# A nanobody paratope on the phosphodiesterase GdpP

## The starting complex

The target was GdpP from Eubacteriales, an enzyme that breaks down the bacterial second messenger cyclic di-AMP; the sequence used may represent only one domain of it. The binder was a nanobody, a single antibody domain that recognises its target mainly through three loops, CDR1 to CDR3. Both the structures and the binding verdicts below were computed by structure prediction; none was measured. Residues are numbered sequentially along each chain, not by an antibody scheme.

Target sequence: MKRIFTDDLKVYLMRAEIIKAAQVKNGIAVAKCPPNIEDTVLTAQAADELLNITGIQASFVIVKMDGDAYISGRSLGDINVQVILESLGGGGHMTMAGAKLKSMSLDEATDRLNDAIDKYLREGEK

Starting nanobody sequence: QVQLQESGGGLVQAGGSLRLSCAASGNISSIDLMGWYRQAPGKEREFVASITSVGRTNYADSVKGRFTISRDNAKNTVYLQMNSLKPEDTAVYYCAVFIINFRRENVATEYWGQGTQVTVSS

Here is the predicted structure of the unmutated complex.
Amino acid sequence: MKRIFTDDLKVYLMRAEIIKAAQVKNGIAVAKCPPNIEDTVLTAQAADELLNITGIQASFVIVKMDGDAYISGRSLGDINVQVILESLGGGGHMTMAGAKLKSMSLDEATDRLNDAIDKYLREGEK
Amino acid sequence: QVQLQESGGGLVQAGGSLRLSCAASGNISSIDLMGWYRQAPGKEREFVASITSVGRTNYADSVKGRFTISRDNAKNTVYLQMNSLKPEDTAVYYCAVFIINFRRENVATEYWGQGTQVTVSS
């Protein structure tokens, strides 16, 4: 068992802040990291934890780090996060994927992600 | 890099059980998703089950209720408990690890085991 209390309390609370920032549409959660967070491991953990919430089928968490935007995507299996993030130059697996958006602001990356999600939902399987 | 060592395959009668194990070594702290896939002769490789580092599981419909995936994070080992086995479960079973590493240009990488044969006789 990886004990969550062997982690820094600060890390635990930062993950909670990311989860609180999530906006949910059509069973898909999108969360922008608060500006004080520059940690891609936290984004992956938060994305996975969002799937524990009833009604969420897929999650995306976005962080800005060193001038680039990074997206972590997770899915319960019905939404293909690989297809969504590949359209942004990323990759991965149907239930776990990531993308790096070079020299892009957090807001621009979020807009690009929302556009990719909307396109997926219009064209994809349900 | 990540190295995968599978074990636990074999021959079993229909209705029987097997437990597969796969131990991962190498860059242990970055393994978020571990899973099992299978490939029967003449068929495409198909998903069986996956588990995240926090214990979230996903199963193919064909194995739900019969197979259980579990993970020991301290040992970086994933298990597949296969109960109520059917001849249709006969396949080579592959362990897989999926890693997202943003420090690389190719942010997504996957590692596969060599496979272990499971044969279910009628």

In the starting model, the nanobody lay across a helical face of the target (Thr40 to Asn52), neighbouring strands, and the glycine-rich loop leading to His93. From CDR3, Phe102 sat against target Thr40, Tyr70, Gly98 and Ala99, while Phe98 met His93, Ile100 met Ala97 and Ala108 met Gly91. Glu105 formed a salt bridge with target Lys102. From CDR2, Arg56 formed a salt bridge with target Asp48, and Asn58 hydrogen-bonded to the backbone of Leu76. In CDR1, Asp32 and Leu33 lay against target Met96, and Leu33 also touched His93. The framework residue Tyr37 hydrogen-bonded to His93.

## The CDR3 aromatic and the CDR2 arginine

The first substitution was F102N, in CDR3. One would expect this variant, compared with the parent sequence, to bind the target far more weakly. Phe102 had rested against target Thr40, Tyr70, Gly98 and Ala99, and with asparagine the model no longer settled on a reliable arrangement. A likely reason is that the smaller, polar side chain could not replace the broad nonpolar surface of phenylalanine. The parent sequence was kept.

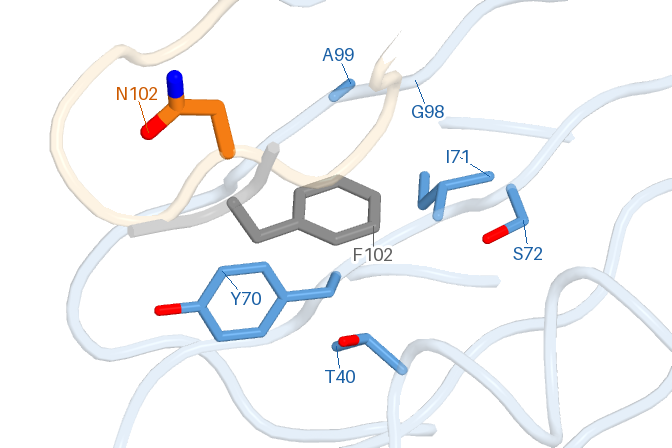
Close-up of F102N, with the old side chain in gray, the new one in orange and target residues Thr40, Tyr70, Ile71, Ser72, Gly98 and Ala99 in blue. The close-ups each come from a single predicted structure, whose polar contacts are dashed; the description keeps to bonds found in a majority of the models.

In CDR2, R56T was predicted to yield a binder that gripped the target far less firmly than the parent sequence. Arg56 had formed a salt bridge with target Asp48, hydrogen-bonded to that residue's backbone and to Asn52, and lain against Leu51. Threonine is shorter and uncharged, so it could not have kept the salt bridge, which may have contributed to the loss. No dependable contacts could be read for Thr56, and the arginine stayed.

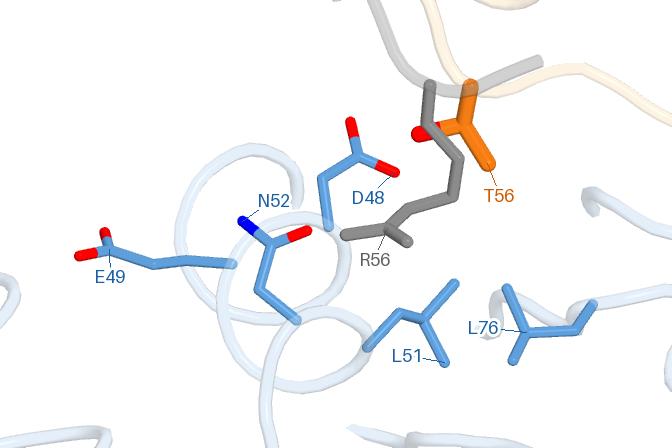
Close-up of R56T, with target residues Asp48, Glu49, Leu51, Asn52 and Leu76.

The next variant carried R56Y at the same position. Its predicted effect on affinity was strongly detrimental. Tyrosine offers size and a polar hydroxyl, but not the positive charge that had faced target Asp48. The loss of that charge is again a plausible reason, although the placement of the variant was too uncertain to show what Tyr56 did instead. Arg56 was retained.

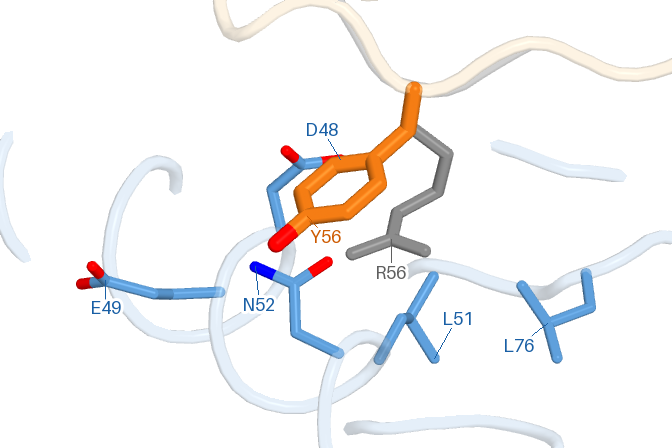
Close-up of R56Y, the variant laid onto the earlier design's pose, with target residues Asp48, Glu49, Leu51, Asn52 and Leu76.

## CDR1 beside the helical face, and Phe98

For S30Y, in CDR1, the predicted binding call was improved relative to the parent sequence. Ser30 had made no lasting contact with the target, whereas Tyr30 lay against Val41 on a target helix. The larger aromatic side chain probably added nonpolar contact where serine had offered little. Small changes appeared elsewhere: Val54 now touched target Gln45, Ala108 moved from Gly91 to Gly92, and Leu33 lost its contact with His93. S30Y was carried forward into the parent sequence.

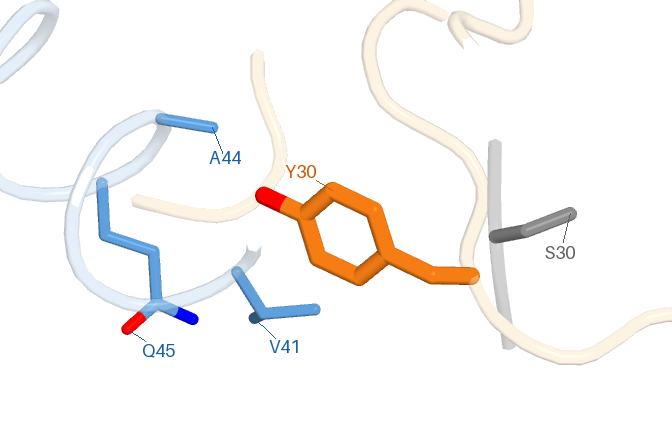
Close-up of S30Y, with target residues Val41, Ala44 and Gln45.

The following substitution was F98K, in CDR3. One would expect the variant to bind the target far more weakly than the parent sequence. Phe98 had sat against target His93 and Met96, and no trustworthy position emerged for the lysine. Exchanging an aromatic ring for a flexible, positively charged chain probably cost the nonpolar contact with Met96. Phe98 remained in place.

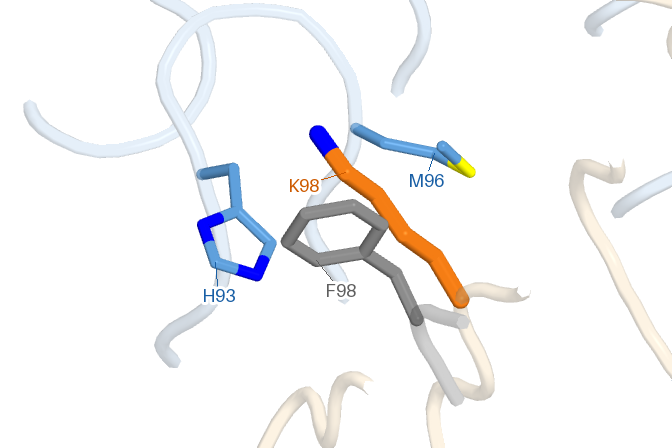
Close-up of F98K, with target residues His93 and Met96.

At CDR1 position 32, D32I was predicted to yield a binder that held the target far less firmly than the parent sequence. In that parent, Asp32 formed a salt bridge with target Arg74 and also touched Met96. Isoleucine has no charge with which to answer Arg74, a likely contributor to the loss, though the model gave no secure view of the new side chain. The aspartate was kept.

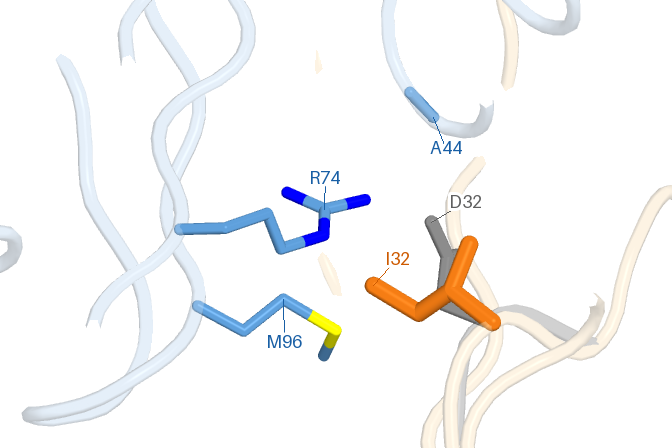
Close-up of D32I, the variant laid onto the earlier design's pose, with target residues Ala44, Arg74 and Met96.

D32N changed the same residue far more conservatively. Its predicted effect on affinity was, once more, strongly detrimental. Asparagine is close to aspartate in size and remains polar, but it is neutral. The missing negative charge opposite target Arg74 is therefore the simplest inferred reason, with the caution that the variant's pose was not reliable. Asp32 stayed in the parent sequence.

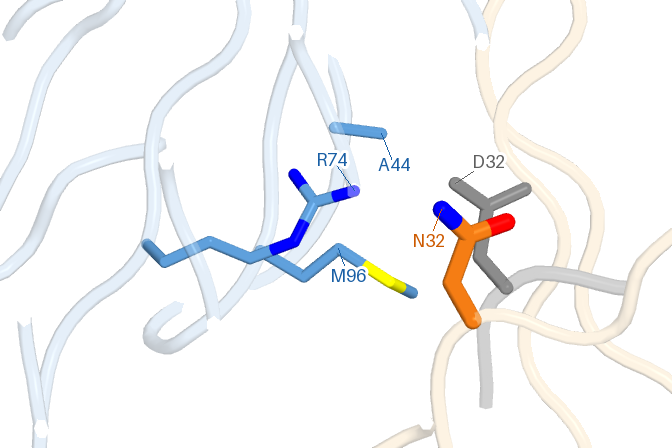
Close-up of D32N, with target residues Ala44, Arg74 and Met96.

## The CDR2 loop

For S53L, the predicted binding call was weakened relative to the parent sequence, by a plain margin rather than a drastic one. Ser53 had made only marginal contact with target Gln45, so little was there to lose directly. The bulkier, nonpolar leucine may have suited this polar neighbour poorly, but its position could not be modelled with assurance. The substitution was not adopted.

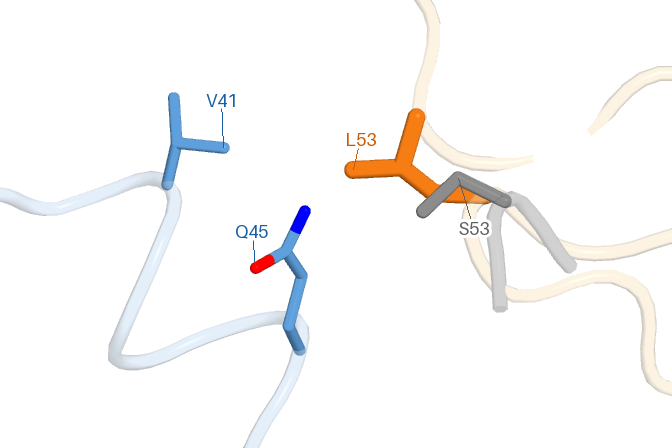
Close-up of S53L, with target residues Val41 and Gln45.

R56I returned to the arginine, now in the background containing Tyr30. One would expect this variant to bind the target about as tightly as the parent sequence. Arg56 had kept its salt bridge with target Asp48 and its contact with Leu51; Ile56 instead rested against Asp48 and Asn52. The salt bridge was gone, as was a hydrogen bond from the binder's Thr52 to Asp48, while Ala108 regained contact with Gly91. Nonpolar contact from isoleucine may have offset the lost charge. With no predicted gain, Arg56 was retained.

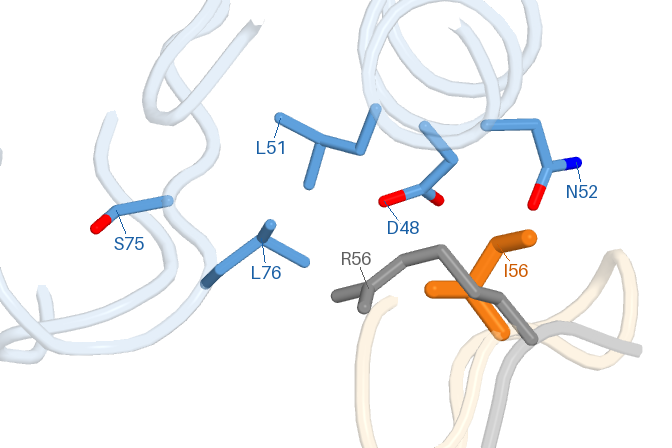
Close-up of R56I, with target residues Asp48, Leu51, Asn52, Ser75 and Leu76.

## CDR1 and the neighbouring CDR3 surface

In CDR1, I31P was predicted to yield a binder that gripped the target far more firmly than the parent sequence. Ile31 had made no stable contact, whereas Pro31 lay against target Ala44 and Arg74. The whole pose shifted as well. Tyr30 gained contact with Gln45 and hydrogen bonds to the backbones of Ala44 and Gln45, while Asp32 lost its salt bridge with Arg74 and its firm contact with Met96. The hydrogen bond from the binder's Thr52 to Asp48 was also lost. Proline's restricted backbone may have favoured the new loop arrangement, with the gains around Tyr30 outweighing the losses. I31P joined S30Y in the parent sequence.

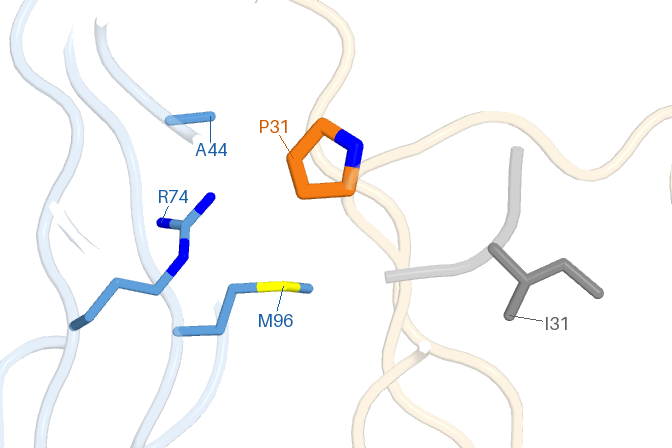
Close-up of I31P, the old binder laid onto the new pose, with target residues Ala44, Arg74 and Met96.

The substitution V107S lay in CDR3. Its predicted effect on affinity was strongly detrimental. Val107 had rested against target Gly98, and the model could not place its replacement convincingly. Serine is smaller and polar, so a loss of nonpolar contact is a reasonable inference. Val107 was kept.

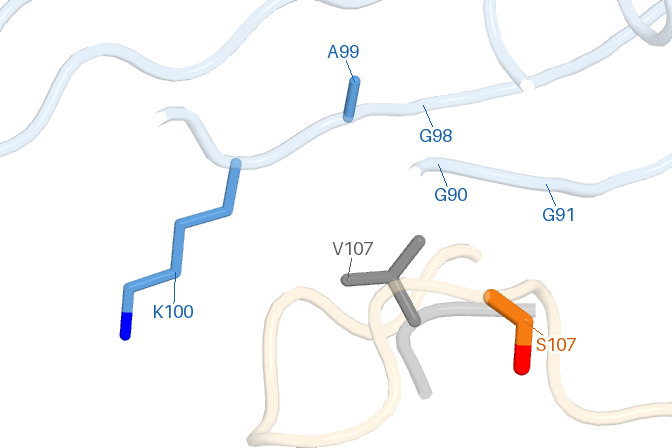
Close-up of V107S, with target residues Gly90, Gly91, Gly98, Ala99 and Lys100.

For L33M, in CDR1, the predicted binding call was far weaker relative to the parent sequence. Methionine still reached the same target residues as leucine, His93 and Met96, so the direct contacts did not explain the result. The differences lay elsewhere: Tyr30 lost its hydrogen bonds to the backbone of Ala44 and to Asp48, and Val107 lost contact with Gly98. The altered side-chain shape may have disturbed these neighbours. Leu33 remained.

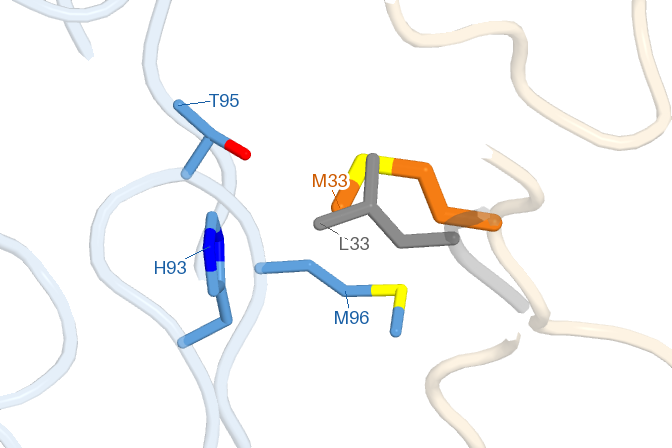
Close-up of L33M, with target residues His93, Thr95 and Met96.

V107F placed an aromatic side chain at the CDR3 position next to Ala108. One would expect the variant to bind the target about as tightly as the parent sequence. Phe107 kept the contact with target Gly98 and added Gly90 and Ala99. The extra contact brought no predicted benefit, and the contacts do not show why. The valine was retained.

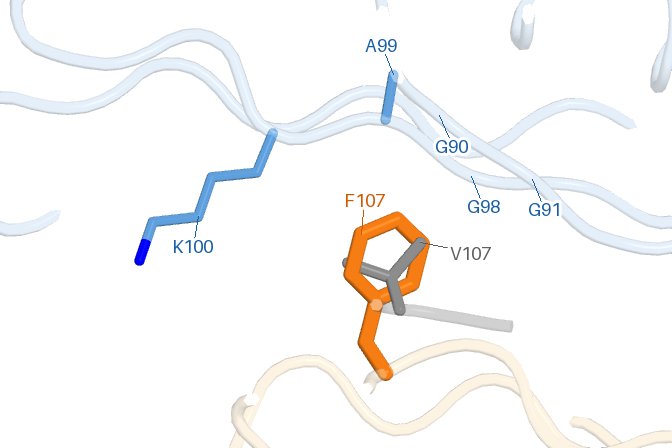
Close-up of V107F, with target residues Gly90, Gly91, Gly98, Ala99 and Lys100.

Another substitution at CDR1 position 33, L33F, was predicted to yield a binder that gripped the target far less firmly than the parent sequence. Leu33 had touched target His93 and Met96; the model offered no dependable placement for Phe33. The larger, rigid ring may have fitted poorly in the space leucine had occupied. Leu33 was again kept.

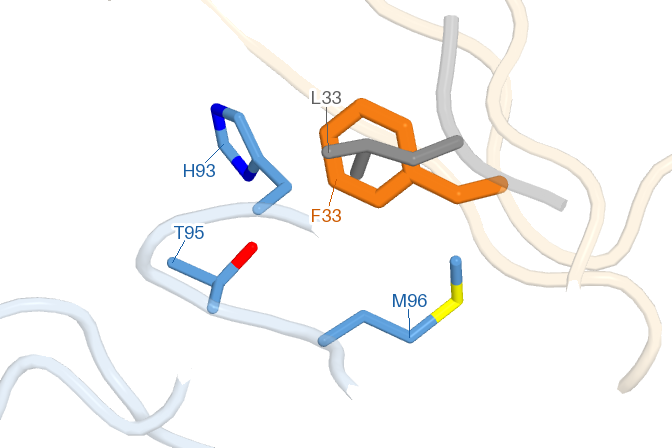
Close-up of L33F, with target residues His93, Thr95 and Met96.

D32N was then made again, this time in the background containing Tyr30 and Pro31. Its predicted effect on affinity was beneficial. In this parent, Asp32 no longer had a salt bridge with target Arg74 and made only fleeting contact with Met96, and Asn32 did the same. With no ion pair left to break, removing the charge may have carried little cost, although the local contacts do not account for the gain. Elsewhere, Ile100 gained contact with target Gly98 and Val107 lost it. D32N was carried forward.

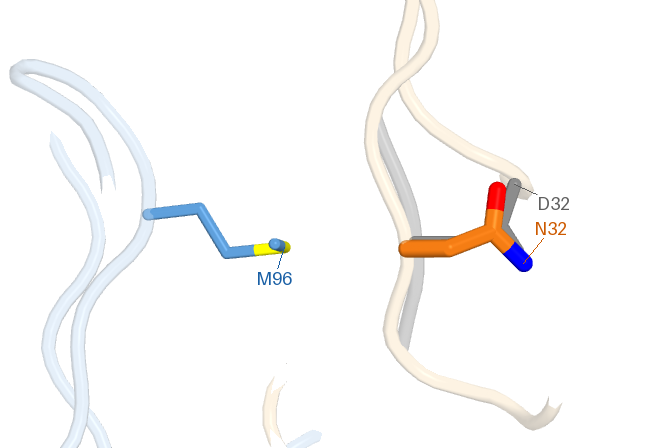
Close-up of D32N in the later background, with target residue Met96.

## Phe102 and Val54

For F102W, in CDR3, the predicted binding call was far weaker relative to the parent sequence. Phe102 still lay against target Thr40, Tyr70, Gly98 and Ala99, and no settled pose was found for tryptophan. Since tryptophan is also aromatic, its greater bulk is the likelier difficulty. Phe102 stayed.

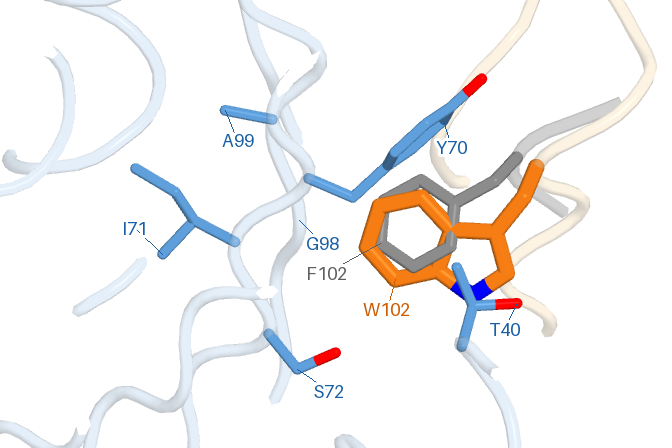
Close-up of F102W, with target residues Thr40, Tyr70, Ile71, Ser72, Gly98 and Ala99.

In CDR2, the substitution was V54A. One would expect the variant to bind the target far more weakly than the parent sequence. Val54 had rested against target Asp48, and the arrangement around Ala54 could not be resolved with confidence. Alanine's smaller side chain probably gave up some of that contact, though the size of the predicted loss seems large for so modest a change. Val54 was retained.

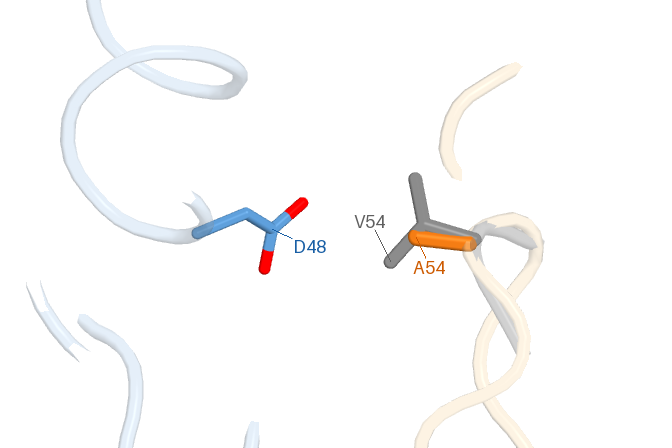
Close-up of V54A, the variant laid onto the earlier design's pose, with target residue Asp48.

## The final sequence

The best predicted design carried S30Y, I31P and D32N, three adjacent substitutions in CDR1. It was predicted to bind far better than the starting nanobody, and its modelled interface was confident.

Final nanobody sequence: QVQLQESGGGLVQAGGSLRLSCAASGNISYPNLMGWYRQAPGKEREFVASITSVGRTNYADSVKGRFTISRDNAKNTVYLQMNSLKPEDTAVYYCAVFIINFRRENVATEYWGQGTQVTVSS

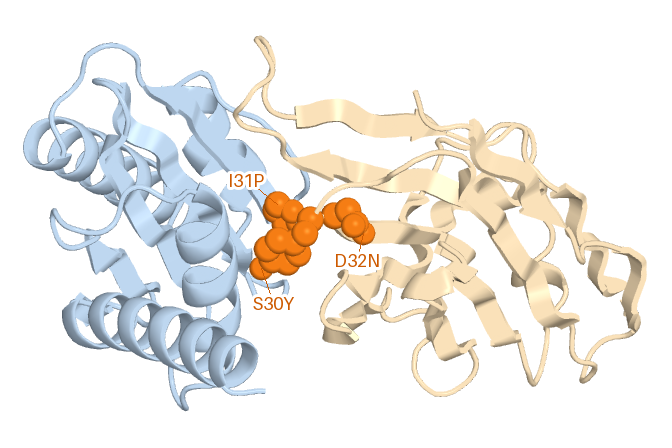
The whole final complex, with the target in pale blue, the binder in pale orange and the side chains that differ from the start as orange spheres.

## What this target wants from a binder

The predictions favoured a nanobody whose CDR1 engages the target's helical face while CDR3 covers the nonpolar strand surface beside it. At position 30, a tyrosine was favoured over serine; in the final model it touched target Val41, Ala44 and Gln45 and hydrogen-bonded to Asp48. Proline at position 31 was favoured over isoleucine, in contact with Ala44 and Arg74. Leucine at position 33, facing His93 and Met96, was preferred to both methionine and phenylalanine.

Position 32 showed that a substitution's value can depend on its background. Asparagine was disfavoured while aspartate paired with target Arg74, but favoured once the shifted pose had removed that pairing. A charge is best judged by the partner it has in the current model.

In CDR3, phenylalanine at position 102 was preferred to a small polar residue and to a larger aromatic one, which suggests a site selective for size as well as character. Phenylalanine at position 98, against His93, was preferred to lysine. Position 107 appeared to need a nonpolar side chain: valine and phenylalanine were predicted to perform alike, and serine poorly.

In CDR2, valine at position 54 was favoured over alanine, and serine at position 53 over leucine. Arginine at position 56 suited the surface around Asp48, Leu51 and Asn52. Threonine and tyrosine were strongly disfavoured there, yet isoleucine was predicted to match arginine in a later background, so a positive charge seems useful but not strictly required.

Overall, the predictions advise against polar or charged replacements in the nonpolar CDR3 contacts, and against assuming that added bulk or added contact will improve binding.